# Minibinder variants against a DUF1330 protein

The target was a DUF1330 domain-containing protein from Pseudomonadota.

Target sequence: MSAYVIVEITDKDEAAKATYAKAAMSVVESFGGIFVARGPVSVLHGAGTFERGLVIEFADREAALTWYNSPEYQALIEGRDIAFDSRFVLIG

Starting binder sequence: NPDDPNTEEGREAAFARRLARAAMRYTRKTIRQFRAARRRLARYRREGRSGRAIRRAERDVASLRRSFGTLLSLLPKNPEGDEVAREVRRVLNA

This is the structural model for those sequences.
Amino acid sequence: MSAYVIVEITDKDEAAKATYAKAAMSVVESFGGIFVARGPVSVLHGAGTFERGLVIEFADREAALTWYNSPEYQALIEGRDIAFDSRFVLIG
Amino acid sequence: NPDDPNTEEGREAAFARRLARAAMRYTRKTIRQFRAARRRLARYRREGRSGRAIRRAERDVASLRRSFGTLLSLLPKNPEGDEVAREVRRVLNA
């Protein structure tokens, strides 16, 4: 059964954004992640502060966690947090 | 001027340096984890642990070996990054 990582982000730094995005996309794909949705966030109900969203599909929960906890992804997190305010949620 | 943090070029250079340091830090951490995983696999084989336990230990080694490919691509092209890359090659060929 597929698992999904829901990412919500608000941009902070354009230079950091470009550099992070290039490397992060490659890492996601290397763990079998597929970007199945992206775009602006509209809050239909509830509190929310993020401006854009992504949905990444993985084969299962273990694959998603293996990617997130991988040394190659973890190496990118400092840059991610400079580039964005973000929230990552795993469903599945 | 990449040395002036008040310019766009300087901010980009400072950010790149932060990423390079993180890449070196995580590569060194992964080297330590790889050595530990290989020692654990050797111990399990010597102790005659179950096939399941040995196969899990083998998967841990293989996973860390795969991580080096990406980590190497993130290392800075400078003497510090080159030294870390050499250490990776040493542990992979040991």

All structures and effects on binding described here were predicted by computation, and none was measured.

Step 1. The first replacement changed binder leucine 71 to alanine. In the starting design this leucine, on helix 2, rested against target Pro71 and Glu72. The variant ranked worse, leaving the starting design as the incumbent, the best design so far. No reliable binding pose emerged, so the contacts of the alanine could not be assessed. Its methyl group was probably too short to cover the proline ring and the aliphatic part of the glutamate as leucine had.

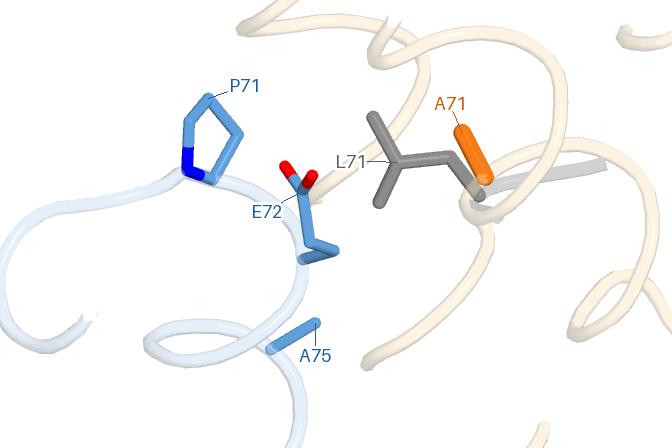
Binder leucine 71 to alanine, overlaid on the earlier design's pose, with the old side chain in gray, the new one in orange and target Pro71, Glu72 and Ala75 in blue. Dashes in these pictures mark polar contacts in a single prediction; the text goes by what most predictions agree on, which may be fewer bonds.

Step 2. Two replacements were made together in the binder: threonine 7 to serine and tyrosine 26 to glycine. Thr7 lay in a loop with no consistent target contact, while Tyr26, on helix 1, lay against target Gln74 and Ala75. Predicted affinity decreased, and neither change was kept. The variant could not be placed on the target with confidence. Loss of the tyrosine seemed the likelier cause, since glycine offers no side chain for packing and tends to destabilize helices, but the two replacements were not tested separately.

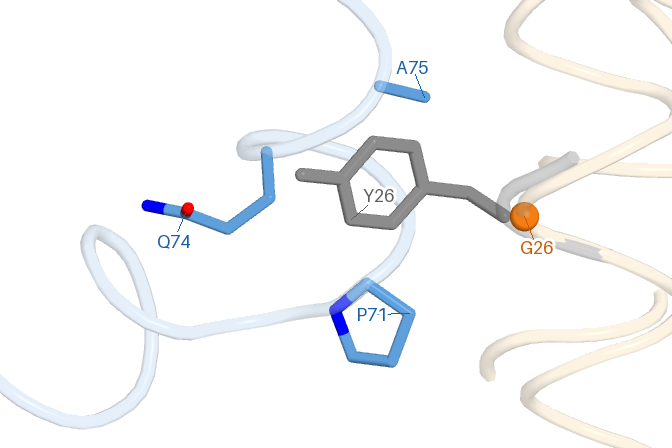
Binder tyrosine 26 to glycine, overlaid on the earlier design's pose, with target Pro71, Gln74 and Ala75.

Step 3. On helix 1, the replacement was binder glutamate 12 to tryptophan, at a position that touched target Ala15. The modelled interaction got weaker, and the glutamate stayed. The position of the variant on the target was uncertain, so there were no contacts to explain the result. The bulky, rigid indole may have fitted poorly where a flexible polar side chain had been.

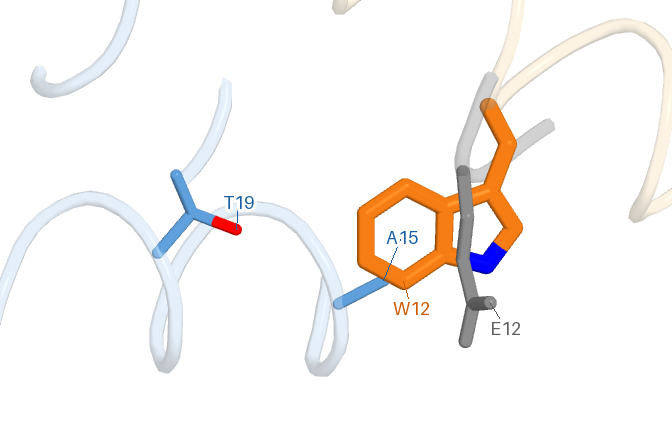
Binder glutamate 12 to tryptophan, with target Ala15 and Thr19.

Step 4. This step changed binder alanine 22 to serine on helix 1, where the alanine only grazed target Ala75 and Glu78. The variant ranked better and became the incumbent. Ser22 formed a hydrogen bond to the backbone of target Ala75. The gain plausibly came from adding a hydroxyl that could reach the target's main chain while taking up little extra room.

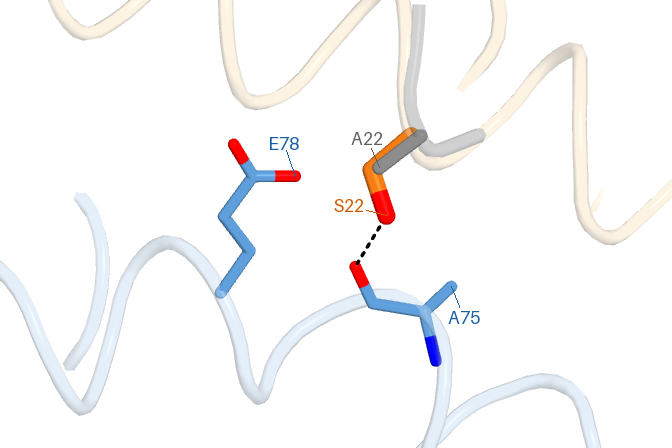
Binder alanine 22 to serine, with target Ala75 and Glu78.

Step 5. The replacement was binder phenylalanine 15 to tyrosine. From helix 1, the phenyl ring nestled against target Ala16, Thr19, Gly79 and Ile82. Predicted affinity was essentially unchanged, so the incumbent kept Phe15. The tyrosine still met Ala16, Thr19 and Gly79, though no longer Ile82. An aromatic ring apparently preserved enough of the packing in this background, and the added hydroxyl found no hydrogen-bond partner on the target.

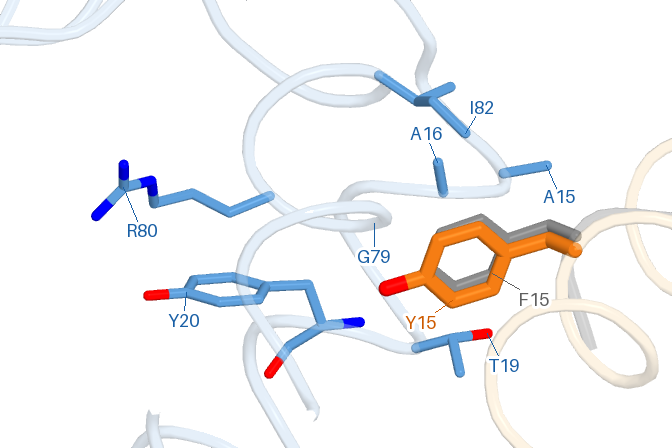
Binder phenylalanine 15 to tyrosine, among target residues including Ala16, Thr19, Gly79 and Ile82.

Step 6. Next came binder serine 22 to valine, at the residue that hydrogen-bonded to the backbone of target Ala75. The modelled interaction got much weaker, and Ser22 was retained. No dependable pose was obtained. Valine could not make the serine's hydrogen bond, but neither could the earlier alanine, which had still allowed a defined interface. This suggested that the branched side chain also crowded a close approach between binder and target helices.

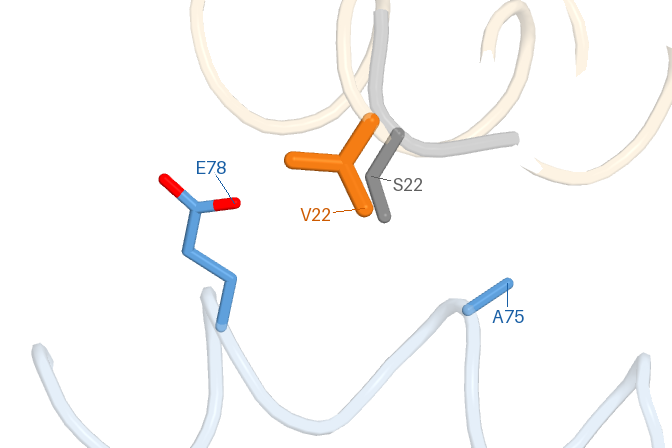
Binder serine 22 to valine, with target Ala75 and Glu78.

Step 7. This step changed binder phenylalanine 15 to tryptophan, altering the ring that sat against target Ala16, Thr19, Gly79 and Ile82. The variant ranked about level with the incumbent and was not adopted. Trp15 hydrogen-bonded to target Asp13 and lay against Asp13, Ala15, Ala16 and Ile82. Its contacts no longer included Thr19 or Gly79, and binder Leu19 lost touch with target Leu76. The new interactions seemed roughly to offset those given up.

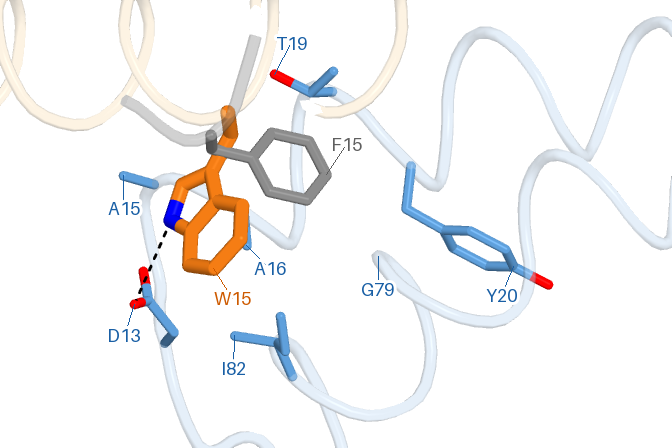
Binder phenylalanine 15 to tryptophan, among target residues including Asp13, Ala15, Ala16 and Ile82.

Step 8. Binder helix 1 received two replacements, arginine 18 to alanine and alanine 23 to isoleucine. In the incumbent, Arg18 formed a salt bridge with target Glu78 and leaned on target Ile82, whereas binder Ala23 only brushed target Ala75. Predicted affinity increased, and both replacements were carried forward. Ala18 made no lasting target contact, but Ile23 reached target Leu76, and binder Leu74 on helix 2 gained a contact with target Ala23. The added hydrophobic packing probably outweighed the lost salt bridge, although neither replacement was tested alone.

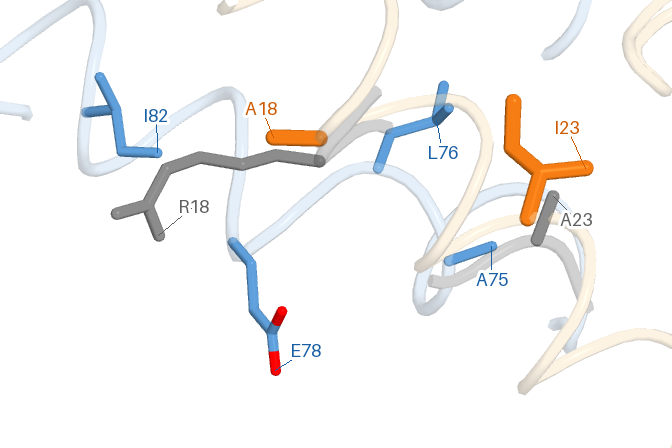
Binder arginine 18 to alanine and alanine 23 to isoleucine, with target Ala75, Leu76, Glu78 and Ile82.

Step 9. Binder phenylalanine 15 to tyrosine was tried again on the new incumbent, in which the ring touched target Tyr20 as well as Ala16, Thr19, Gly79 and Ile82. This time the variant ranked worse, and Phe15 stayed. Tyr15 lost the contact with Tyr20 while keeping the others. The ring may now have occupied a snugger site with less room for a polar hydroxyl, which would explain why a previously neutral replacement carried a cost.

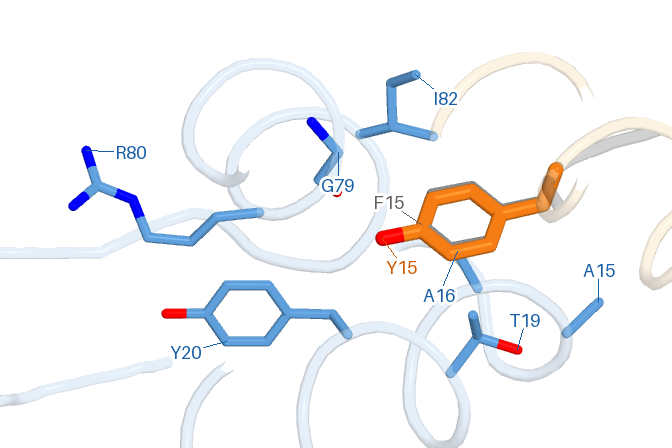
Binder phenylalanine 15 to tyrosine, among target residues including Ala16, Thr19, Tyr20, Gly79 and Ile82.

Step 10. The replacement was binder alanine 18 to phenylalanine, at a helix 1 position that then had no persistent contact with the target. The modelled interaction got stronger, making this variant the incumbent. Phe18 settled against target Glu78 and Ile82, the residues that arginine had once reached. The ring likely helped by covering the isoleucine and the methylene groups of the glutamate, showing that this position could contribute without a positive charge.

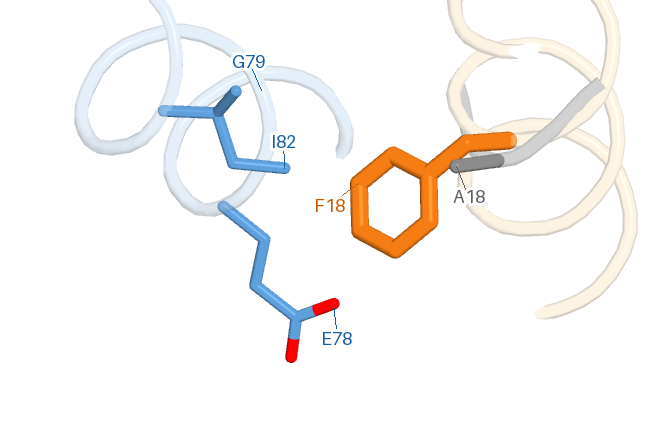
Binder alanine 18 to phenylalanine, with target Glu78, Gly79 and Ile82.

Step 11. On helix 2, this step changed binder serine 67 to tyrosine. The serine touched target Pro71 and hydrogen-bonded to target Glu72. Predicted affinity decreased sharply, and the incumbent stood. Tyr67 spread across target Phe31, Ser70, Pro71 and Glu72 but lacked that hydrogen bond. Elsewhere, binder Thr70 gained a hydrogen bond to target Ser30, binder Leu74 traded target Ala23 for Glu72, and binder Thr30 parted from target Pro71. The large ring appeared to have shifted the binder into a poorer fit, for which the new contacts did not compensate.

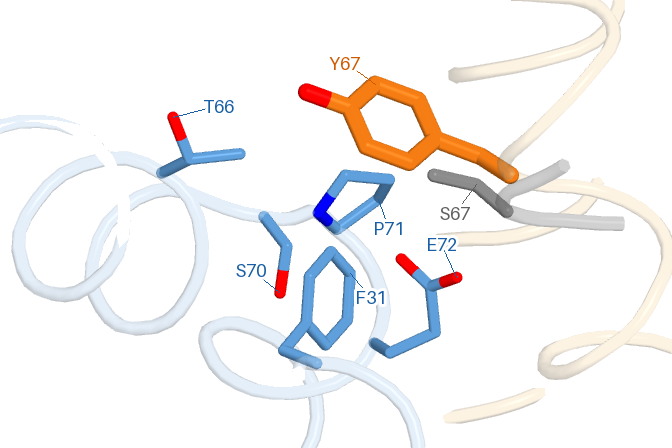
Binder serine 67 to tyrosine, with target Phe31, Thr66, Ser70, Pro71 and Glu72.

Step 12. The next replacement was binder serine 22 to isoleucine. In this incumbent the serine made only glancing contact with target Ala75 and Glu78. The variant ranked worse and was set aside. Ile22 pressed against both residues, but binder Phe15 lost target Tyr20 and binder Phe18 lost target Glu78. Together with the valine result, this suggested that a branched side chain here held helix 1 away from the target at the expense of its neighbours.

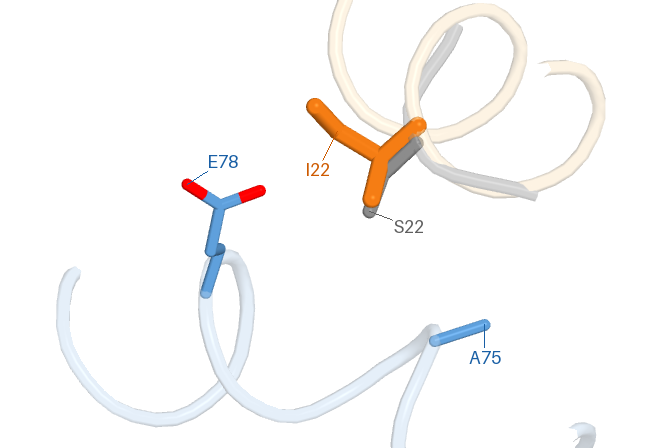
Binder serine 22 to isoleucine, with target Ala75 and Glu78.

Step 13. Adjacent residues of binder helix 1 were changed together, phenylalanine 18 to tyrosine and leucine 19 to valine. Phe18 had covered target Glu78 and Ile82, and Leu19 had lain against target Thr19 and Leu76. The modelled interaction became far weaker, so neither replacement was kept. Tyr18 retained the ring's contacts and added a hydrogen bond to Glu78, while Val19 had no stable contact with the target. Binder Phe15 also lost target Tyr20, and binder Leu74 lost target Ala23. The contacts pointed to the shorter valine as the main problem, though a contribution from the tyrosine could not be excluded.

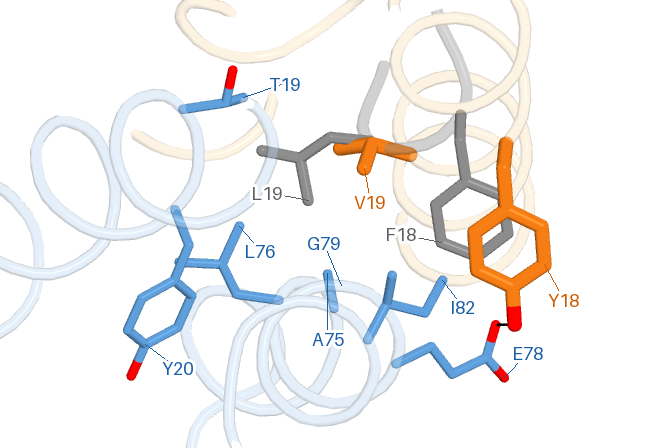
Binder phenylalanine 18 to tyrosine and leucine 19 to valine, among target residues including Thr19, Leu76, Glu78 and Ile82.

Step 14. This step combined binder tyrosine 26 to aspartate with glutamine 33 to tyrosine, both on helix 1. Tyr26 had rested on target Gln74 and Ala75, and Gln33 had only skimmed target Pro71. The pair ranked far worse, and the incumbent was unchanged. Asp26 touched Ala75 alone, and Tyr33 found no regular partner on the target. Aspartate offered less surface than the ring and put a negative charge near a target helix bearing Glu72 and Glu78. As in step 2, losing Tyr26 was the probable cause, but neither step isolated it.

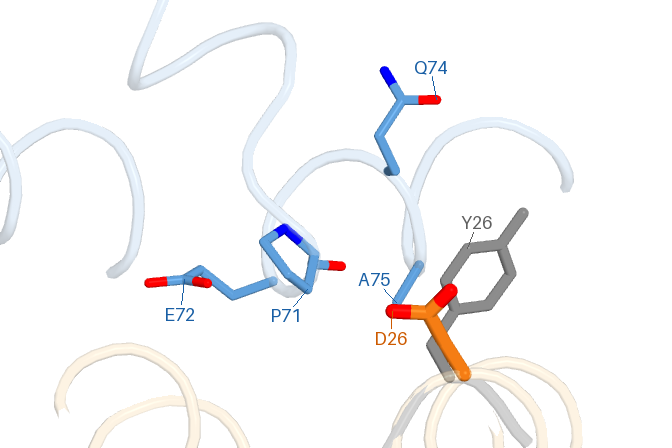
Binder tyrosine 26 to aspartate, with target Pro71, Glu72, Gln74 and Ala75.

Step 15. Two binder positions returned to their starting residues through serine 22 to alanine and isoleucine 23 to alanine. Ser22 had lightly touched target Ala75 and Glu78, and Ile23 had sat against target Leu76. There was a large decrease in predicted affinity, and the incumbent kept both residues. Ala22 made the same faint contacts as the serine, but binder Ala23 no longer engaged the target consistently. Binder Phe15, Leu19 and Leu74 lost target Tyr20, Leu76 and Ala23, respectively. Ile23 may therefore have helped seat the surrounding hydrophobic residues, although step 4 suggested that removing the serine could also have contributed.

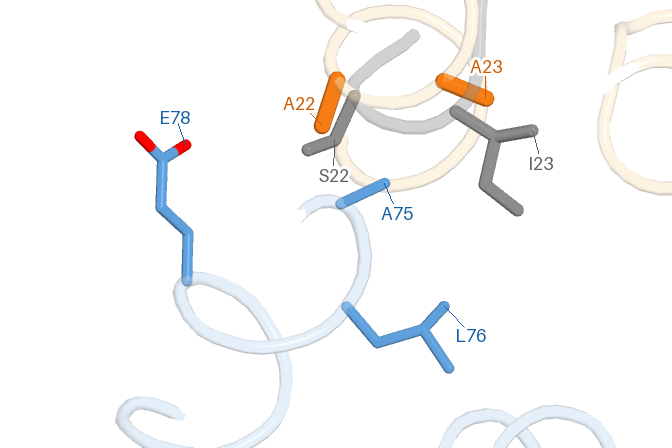
Binder serine 22 to alanine and isoleucine 23 to alanine, with target Ala75, Leu76 and Glu78.

Step 16. The replacement was binder phenylalanine 15 to aspartate, where the ring had contacted target Ala16, Thr19, Tyr20, Gly79 and Ile82. The variant ranked much worse and was not carried forward. Asp15 touched target Ala15 and Ala16 and hydrogen-bonded to the backbone of Ala16, but it lay close to the negative charge of target Asp13. Lost aromatic packing and charge repulsion probably outweighed that bond.

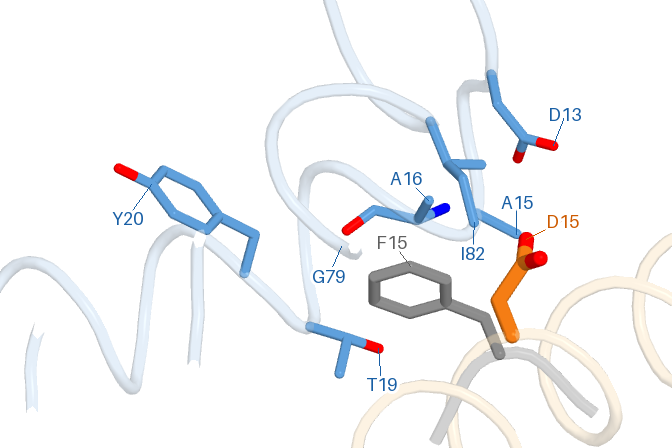
Binder phenylalanine 15 to aspartate, among target residues including Asp13, Ala15, Ala16, Tyr20 and Ile82.

The best design overall was the incumbent from step 10. It differed from the start by arginine 18 to phenylalanine, alanine 22 to serine and alanine 23 to isoleucine. It ranked far better than the starting design, and its interface was predicted with confidence.

Final binder sequence: NPDDPNTEEGREAAFARFLARSIMRYTRKTIRQFRAARRRLARYRREGRSGRAIRRAERDVASLRRSFGTLLSLLPKNPEGDEVAREVRRVLNA

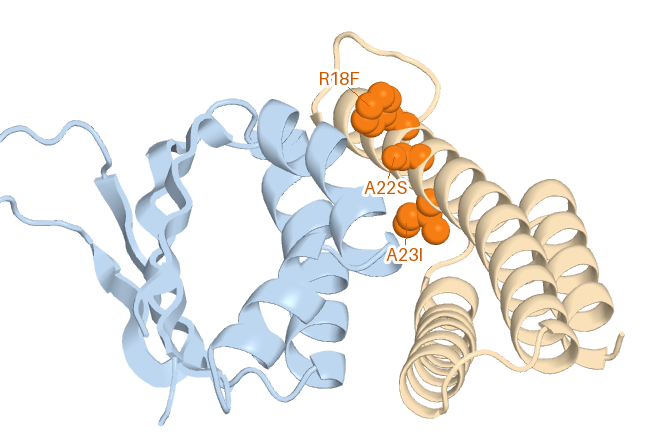
The whole final complex, with the target in pale blue, the binder in pale orange and the side chains that differ from the start as orange spheres.

Against this target, the predictions favored a hydrophobic face on binder helix 1. Phenylalanine suited position 15, against target Ala16, Thr19, Tyr20, Gly79 and Ile82, and other aromatic residues at best matched it. Phenylalanine also suited position 18, over target Glu78 and Ile82. Paired replacements gave less direct support for leucine at 19 and isoleucine at 23, both reaching target Leu76, and for tyrosine at 26, against target Gln74 and Ala75. On helix 2, leucine was preferred to alanine at position 71, where it covered target Pro71 and Glu72.

Small polar side chains were favored at binder positions 22 and 67, with serine lying close to target Ala75 at the first and hydrogen-bonding to target Glu72 at the second. The salt bridge from binder Arg25 to target Glu78 and the packing of binder Thr30, Thr70 and Leu74 also belonged to the final interface, but those positions were never varied.

The predictions argued against branched side chains at binder position 22, tyrosine at 67, tryptophan at 12, a negative charge at 15, and shortening the large side chains that lay against the target. They favored extra bulk where it reached uncovered nonpolar surface while leaving the neighbouring contacts in place.